# Mutating a minibinder against a response regulator receiver protein

The target was a response regulator receiver protein from Desulfovibrionaceae, or possibly one domain of it.

Target sequence: MTSARVMIVEDEAITAMATGAMLKRLGHVVAASVSTGEAALEAFFRHAPDLVLMDIRLDGDMDGIETACRMRRESNVPVVFVTAYVDERTRRLAAEAGPLAFVAKPLDEYDLDALLGQLPEIQAR

Starting minibinder: SSREAARRAVRRLLSRLQGIGEDEEPGFEIEDIAVKGRLAVAVIHTKGIYHVFEFDFTEDDIDGIDFRAHSRDREEALRSAREVVAAL

Predicted starting complex, target first:
């Protein structure tokens, strides 16, 4: 089984629940679901996920781009930005974090499955 | 009615998920809900996205939640919900 452990960083709880249920249907595990950049950093180091689904706009002082940058300073974890709407400047800033992908909400199950298929083989751990 | 009871239970659950009290203005809207036996299929709107969930009830409590679909188009979500109900 090639089940990935996925972290969800999403400030809208119902959307987070939907994403978690979608991952489970695809055969994956929700490693953590958090709503702020600060909580994401704490959970990231505790859970060591295989993929981070990151909303750019988050509650609190730290947005998803800064959060992703901090994570990637310590890890090569793939990050996918999932967001409702961003202007061109924000898209350019997000690109500097080196994400695996940039995806508009709502996150399509087919696209999520395809992104998970891009991950390195994880059963070798 | 069973529909109204289901709506109240779903609202209670979703309010808890959003960290709001039952008396507070919710950050979501239940656009439609249909009940068939111990299942309810609801269309829930939040921040421009319509989610279709299936809730499984034991007595008056929700003890199962399945995601079925989502869309930015209200009518597409309502159609998806009707298809889910028809398949029950």
């Amino acid at each position: 089984m090639t089940s990935a452990r996925v972290m969800i960083v999403e400030d809208e709880a119902i959307t987070a629940m939907a994403t978690g249920a979608m991952l489970k249907r695809l055969g994956h595990v929700v490693a953590a679901s958090v709503s702020t950049g600060e909580a994401a950093l704490e959970a990231f180091f505790r859970h060591a996920p295989d993929l981070v689904l990151m909303d750019i706009r988050l509650d609190g002082d730290m947005d998803g781009i800064e959060t992703a940058c901090r994570m990637r300073r310590e890890s090569n974890v793939p990050v996918v930005f999932v967001t409702a709407y961003v202007d061109e400047r924000t898209r350019r800033l997000a690109a500097e974090a080196g994400p695996l992908a940039f995806v508009a909400k709502p996150l399509d199950e087919y696209d999520l499955d395809a992104l998970l298929g891009q991950l390195p083989e994880i059963q070798a751990r | 009615s069973s529909r109204e009871a289901a709506r109240r239970a779903v609202r209670r659950l979703l309010s808890r998920l959003q960290g709001i009290g039952e008396d507070e203005e919710p950050g979501f809207e239940i656009e439609d809900i249909a009940v068939k036996g111990r299942l309810a299929v609801a269309v829930i709107h939040t921040k421009g996205i319509y989610h279709v969930f299936e809730f499984d009830f034991t007595e008056d409590d929700i003890d199962g939640i399945d995601f079925r679909a989502h869309s930015r188009d209200r009518e597409e979500a309502l159609r998806s919900a009707r298809e889910v109900v028809a398949a029950l």

All the structures and binding effects described here were predicted by computation, and none was measured.

1. The L14→W/T46→K/I49→L candidate was predicted to lose much of the starting design's affinity. Originally, the binder's L14, in helix 1, and T46, in strand 2, both lay against the target's I14, while I49 in strand 3 met the target's K105 and P106. The candidate could not be placed reliably, so its new contacts were unknown. A bulky tryptophan or a charged lysine may have been hard to fit beside that isoleucine.

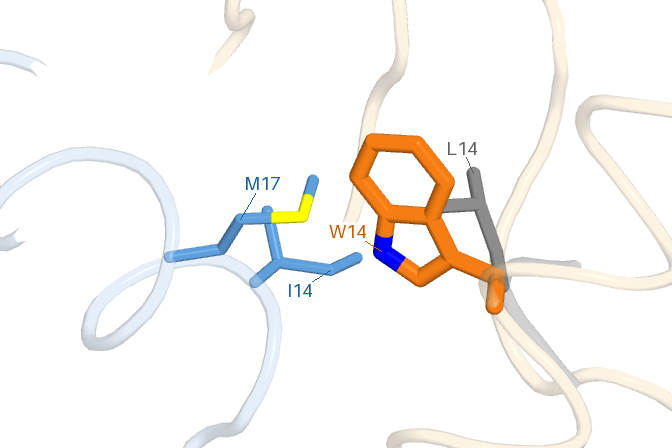
L14→W near the target's I14 and M17, with the old side chain gray, the new one orange and target residues blue. In every panel, a dashed line is a polar contact in that particular model; some don't hold up in repeat predictions, and the text doesn't count them.

2. Scoring of L13→F/Q18→R/T46→V placed it above the starting design in predicted affinity. In helix 1, F13 reached the target's M17, where leucine had made no lasting contact, and R18 turned a hydrogen bond with the target's E12 into a salt bridge. V46 kept threonine's contacts with the target's E12 and I14, without the hydroxyl. The binder's L17 also gained the target's A13 and I14, and its K47 paired with the target's E12. Better nonpolar coverage and charge pairing probably helped, though no mutation could be credited alone. This candidate became the incumbent, with all three mutations carried forward.

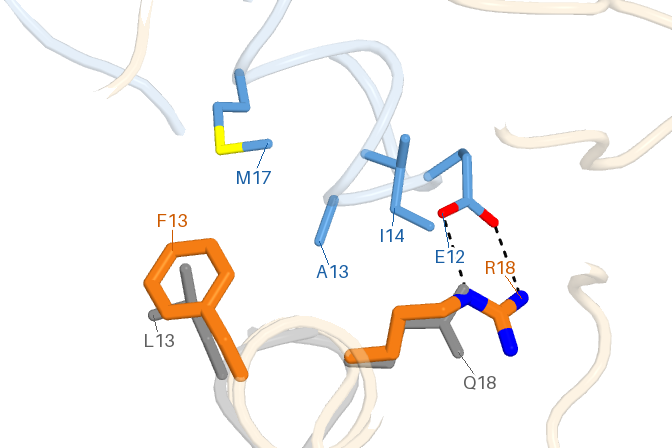
Q18→R and L13→F with the target's E12, A13, I14 and M17.

3. L17→F/I49→V was a predicted loss for binding. The phenylalanine in helix 1 still met the target's A13 and M17 but gave up I14, and the shorter valine kept the target's P106 but not K105. The binder's F13 also lost the target's M17, so the new ring may have disturbed its neighbor.

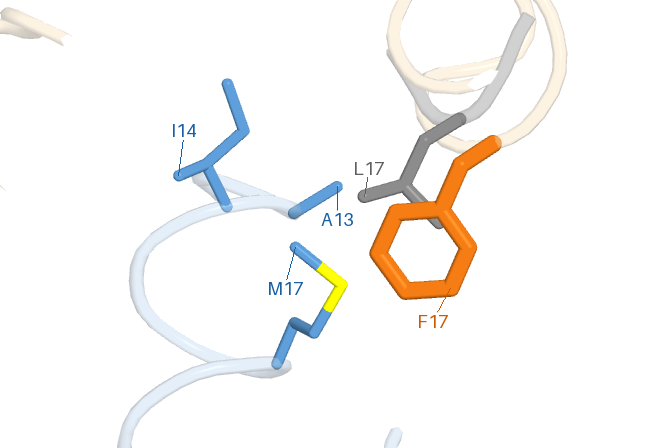
L17→F with the target's A13, I14 and M17.

4. The modelled grip of V46→I/H70→L/R72→I was far looser than the incumbent's. The binder's H70, in strand 4, and R72, in the following loop, had hydrogen-bonded to the target's backbone at L107 and K105, respectively. Their aliphatic replacements could not donate such bonds and touched only the target's P106, while I46 lost the target's I14. This suggested that the target's loop needed polar partners as well as a surface to rest on.

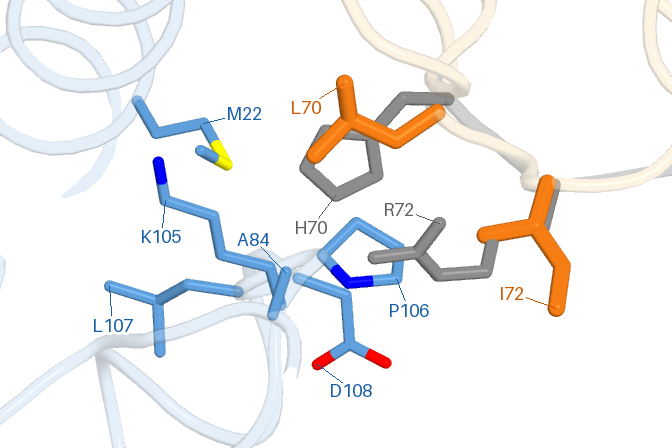
H70→L and R72→I with the target's M22 and its K105 to D108 stretch.

5. The I49→V/F53→M/R72→E candidate was expected to lose a great deal of affinity. The binder's F53, in strand 3, had covered the helical target residues I14, M17 and A18, whereas methionine only grazed I14 and M17. V49 again fell short of the target's K105, and E72 lost the hydrogen bond to that residue's backbone. The nonpolar center and the polar edge seemed to have weakened together.

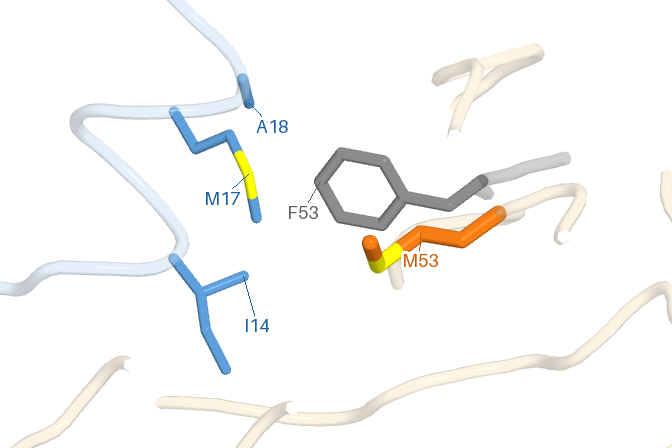
F53→M with the target's I14, M17 and A18.

6. Scoring of R18→N/F28→L/D66→W put its predicted affinity below the incumbent's. The short, neutral N18 surrendered the salt bridge to the target's E12 and merely brushed its A13. In a binder loop, L28 no longer reached the target's I14, and in strand 4, W66 gave up aspartate's salt bridge to the target's R25. A new hydrogen bond from the binder's H51 to the target's T15 apparently did not compensate.

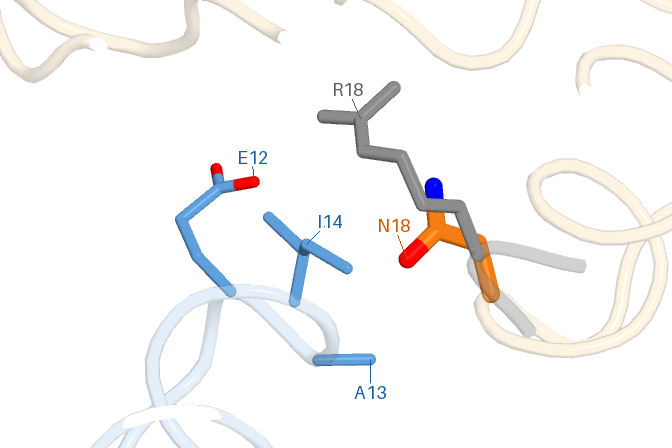
R18→N with the target's E12, A13 and I14.

7. L17→H/F53→I/D66→Y was a large computed loss for binding. No dependable complex emerged. The binder's L17 and F53 had both covered the target's I14 and M17, so a polar histidine and a smaller, branched isoleucine plausibly spoiled that hydrophobic fit. Tyrosine also removed the charge that had faced the target's R25.

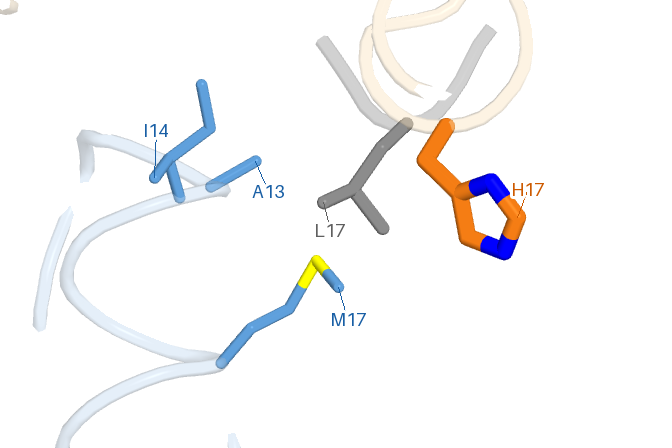
L17→H with the target's A13, I14 and M17.

8. The predicted grip of F13→L/L14→Q/F67→T was much looser than before, and its position on the target was uncertain. In the incumbent, F13 and L14 met the target's M17 and I14, and F67 in strand 4 lay over the target's A18 and M22. Leucine at binder position 13 had been tolerated in the starting design, so suspicion fell mainly on the two polar substitutions at these greasy sites.

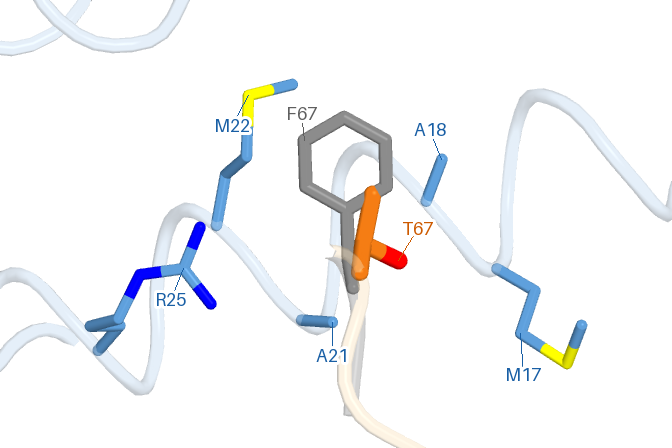
F67→T, overlaid on the earlier design's pose, with the target's A18, A21, M22 and R25.

9. The I65→K/F67→M/R72→M candidate was predicted to lose affinity heavily. In strand 4, K65 still touched the target's M17, and M67 retained phenylalanine's partners. However, M72 lost the hydrogen bond to the target's K105 backbone, and the binder's H51 and F53 slipped off the target's I14. Those losses, or a charge placed beside methionine, could have been responsible.

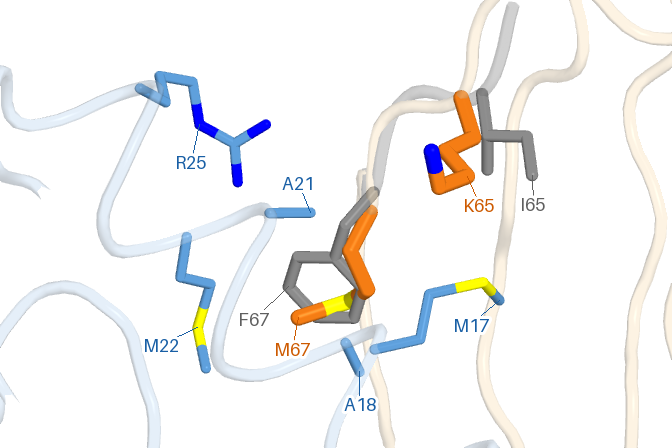
F67→M and I65→K with the target's M17, A18, M22 and R25.

10. Scoring of F53→M/F67→W placed its expected affinity far below the incumbent's. W67 kept the old contacts and extended to the target's E109, but M53 lost the target's I14, as did the binder's H51. The salt bridge from the binder's K47 to the target's E12 also disappeared. Extra reach at the rim apparently could not make up for poorer coverage at the center.

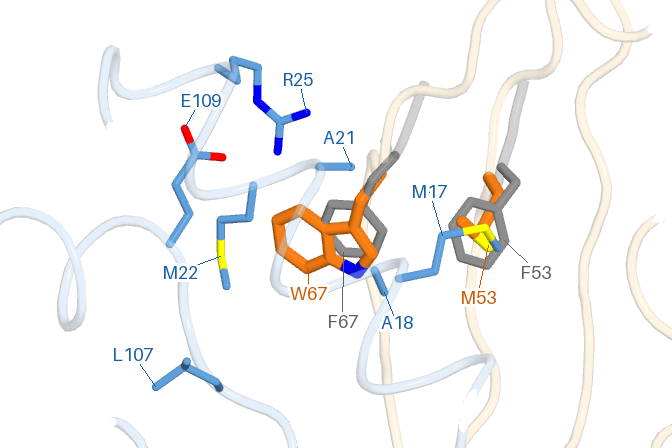
F67→W and F53→M with the target's M17, A18, M22, R25 and E109.

11. K47→R/H70→N was a predicted gain for binding. In its loop, R47 formed a salt bridge with the target's D11, where lysine had paired with E12, although it also came near the target's positively charged R57. N70 gave up histidine's nonpolar contacts with the target's M22 and L107, yet kept P106 and the hydrogen bond to the L107 backbone. That bond therefore seemed to matter more than bulk, though the contacts did not reveal which mutation brought the gain. Both were carried forward in the new incumbent.

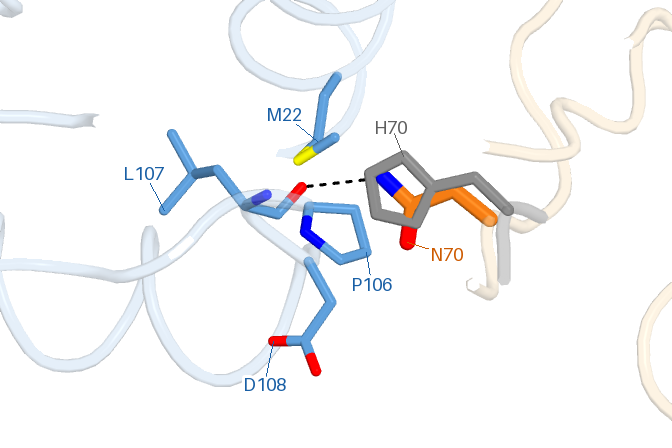
H70→N with the target's M22, P106, L107 and D108.

12. The computed grip of F53→L/N70→K/S71→E was far looser than the new incumbent's. L53 held the target's M17 but lost its I14 and A18. The long K70 hydrogen-bonded to the target's T19 instead of the L107 backbone, and E71, next along strand 4, lost serine's faint contact with the target's P106. The binder's F67 also left the target's A18, suggesting that the sheet sat less snugly.

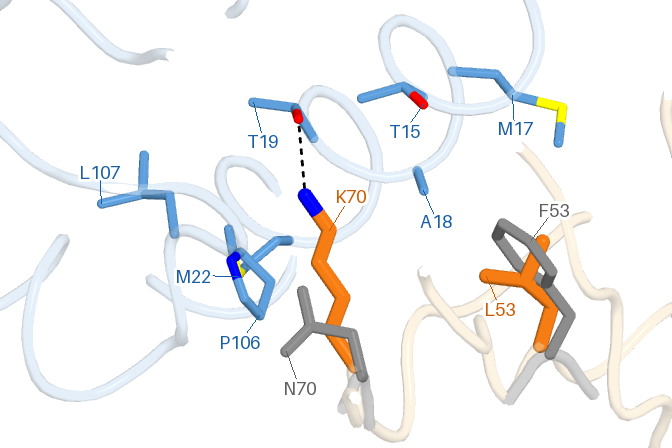
N70→K and F53→L with the target's M17, A18, T19, P106 and L107.

13. The F13→M/R72→E candidate was expected to lose affinity. M13 still met the target's M17, and E72 still met its P106. The clear difference was the missing hydrogen bond to the target's K105 backbone, which arginine could donate and glutamate could not. That was the likelier cause, although the loss of the aromatic ring may have contributed.

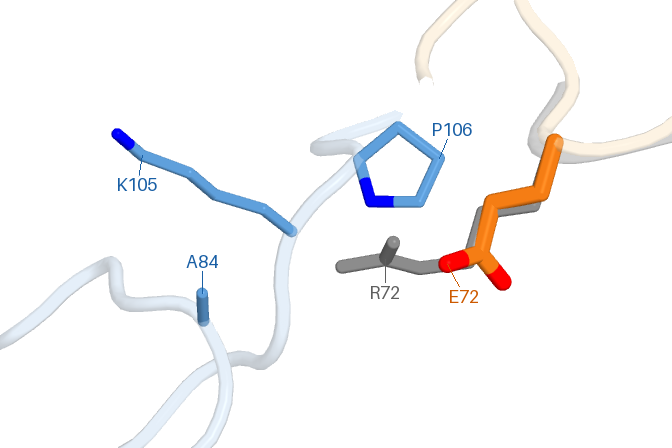
R72→E with the target's A84, K105 and P106.

14. Scoring of F13→M/F28→W/R47→Y left it far below the incumbent in predicted affinity. M13 and W28 kept their respective contacts with the target's M17 and I14. Y47 stayed against the target's E12 but could not form a salt bridge with D11. The binder's F53 also lost the target's I14, and its I65 lost M17. Both the missing charge and crowding by larger rings were plausible causes.

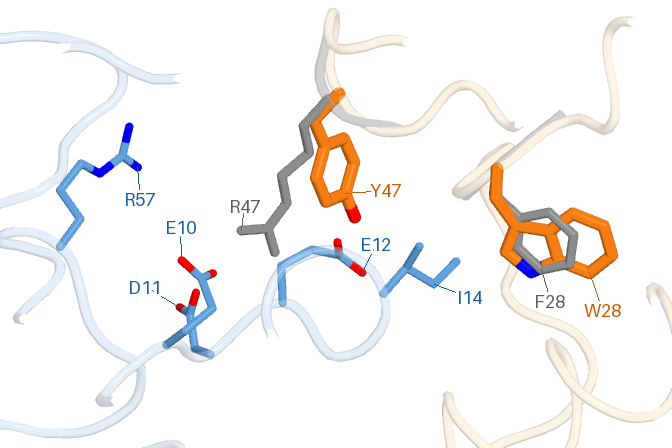
R47→Y and F28→W with the target's D11, E12, I14 and R57.

15. D66→G/F67→L was roughly binding-neutral in the prediction, and the incumbent stayed. Glycine abandoned the salt bridge to the target's R25. Leucine still covered the target's A18 and M22, but lost A21 and the backbone hydrogen bond to R25. The polar links to that arginine thus appeared dispensable, at least while the neighboring hydrophobic patch stayed covered.

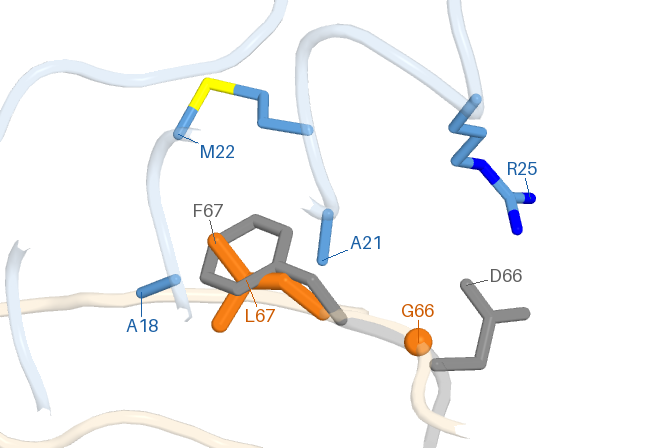
F67→L and D66→G with the target's A18, A21, M22 and R25.

16. The modelled grip of L14→Y/L17→M/F67→W was much looser than the incumbent's, and no trustworthy binding arrangement was found. Both leucines in helix 1 had rested on the target's I14. W67 had still allowed a defined complex in candidate 10, which pointed toward the helix mutations. Tyrosine, like tryptophan and glutamine earlier, may have been a poor match for the nonpolar space that the binder's L14 filled.

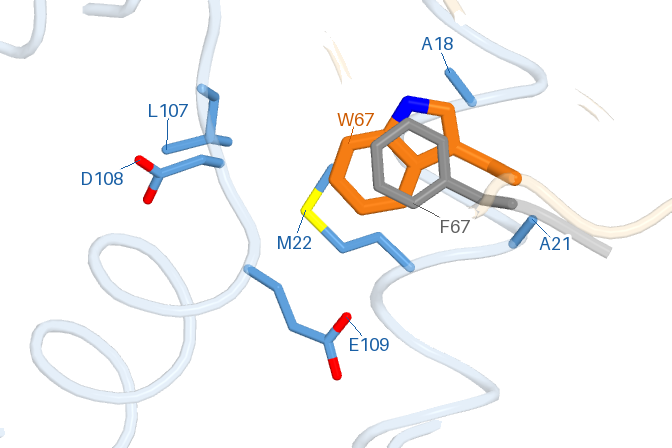
F67→W, superimposed on the earlier design's pose, with the target's A18, A21, M22 and E109.

17. The F53→K/D66→E/F67→L candidate was predicted to lose affinity sharply, and it could not be positioned with any certainty. L67 had been tolerated in candidate 15, and E66 preserved the negative charge. The chief suspect was therefore K53, which put a charge where phenylalanine had covered the target's nonpolar I14, M17 and A18.

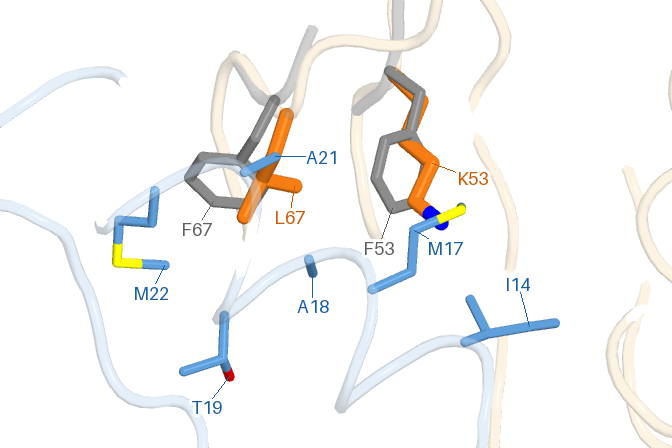
F67→L and F53→K, set onto the earlier design's pose, with the target's I14, M17, A18 and M22.

18. Scoring of H51→Y/D66→E placed it about level with the incumbent in predicted affinity, and it was not carried forward. In strand 3, Y51 added a hydrogen bond to the target's T15 and a contact with its A18, while E66 maintained the salt bridge to the target's R25. The binder's I44 lost the target's I14, which may have offset those additions.

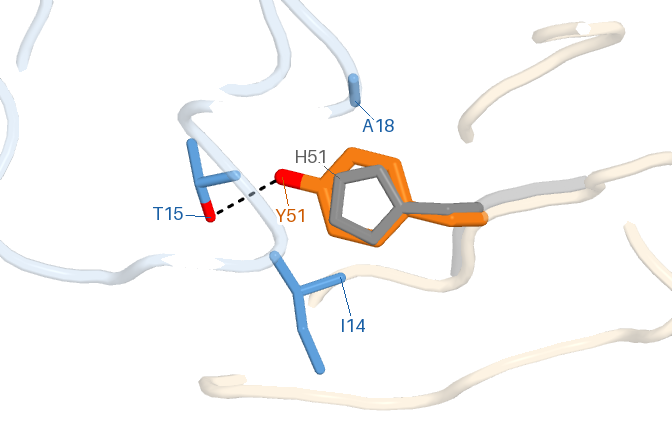
H51→Y with the target's I14, T15 and A18.

19. F13→Y/R18→M/R47→I was a large predicted loss for binding, with no reliable model of the complex. The mutations removed the arginines that had paired with the target's E12 and D11, and added a hydroxyl to the ring beside its M17. Leaving that acidic loop without its positive partners was a likely explanation.

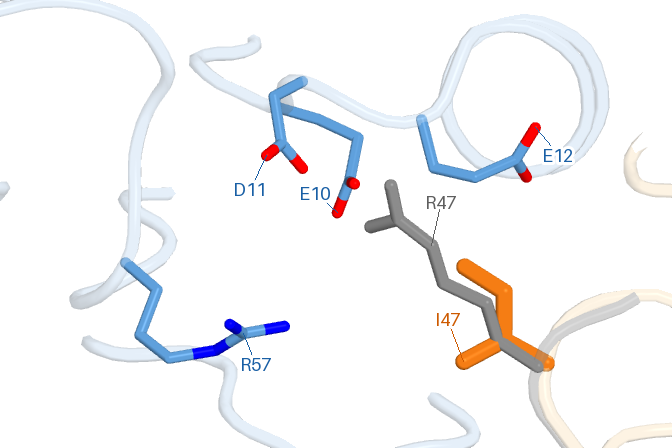
R47→I, overlaid on the earlier design's pose, with the target's E10, D11, E12 and R57.

The best design overall was candidate 11, carrying L13→F/Q18→R/T46→V/K47→R/H70→N. Its predicted binding was far better than that of the starting design, and its interface was modelled with confidence.

Final sequence: SSREAARRAVRRFLSRLRGIGEDEEPGFEIEDIAVKGRLAVAVIHVRGIYHVFEFDFTEDDIDGIDFRANSRDREEALRSAREVVAAL

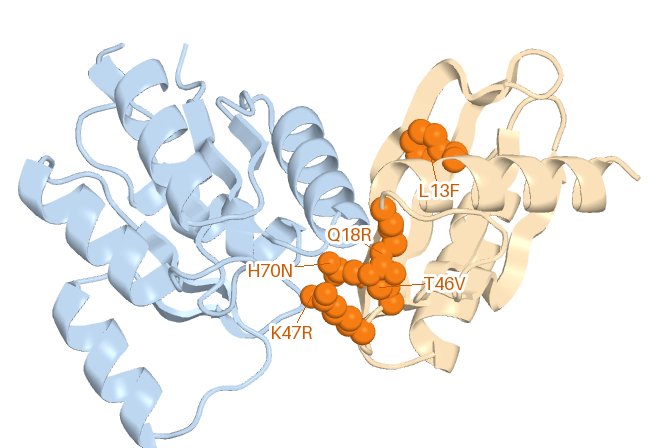
The whole final complex, with the target pale blue, the binder pale orange and side chains that differ from the start as orange spheres.

Because mutations always came in groups, the lessons for single positions remained inferences. The predictions favored, first, a close hydrophobic fit around the target's I14, M17 and A18. The binder supplied it with L14, L17 and F53, supported by F13, F28, I44, V46 and I65. Every candidate that replaced L14, L17 or F53 fared worse, whether the substitute was polar, charged or simply a different nonpolar shape.

On one flank, the predictions favored positive side chains, the binder's R18 and R47, facing the target's E12 and D11. On the other, they favored I49 against the target's K105 and P106, with hydrogen-bond donors of suitable reach, N70 and R72, meeting the target's backbone at L107 and K105. Binder positions 51 and 66 looked more forgiving, and either phenylalanine or leucine served at 67, over the target's A18 and M22. The changes to avoid, by these predictions, were reshaping or charging the hydrophobic center, removing the positive charges beside the acidic loop, and giving up the hydrogen bonds to the target's K105 and L107 backbone.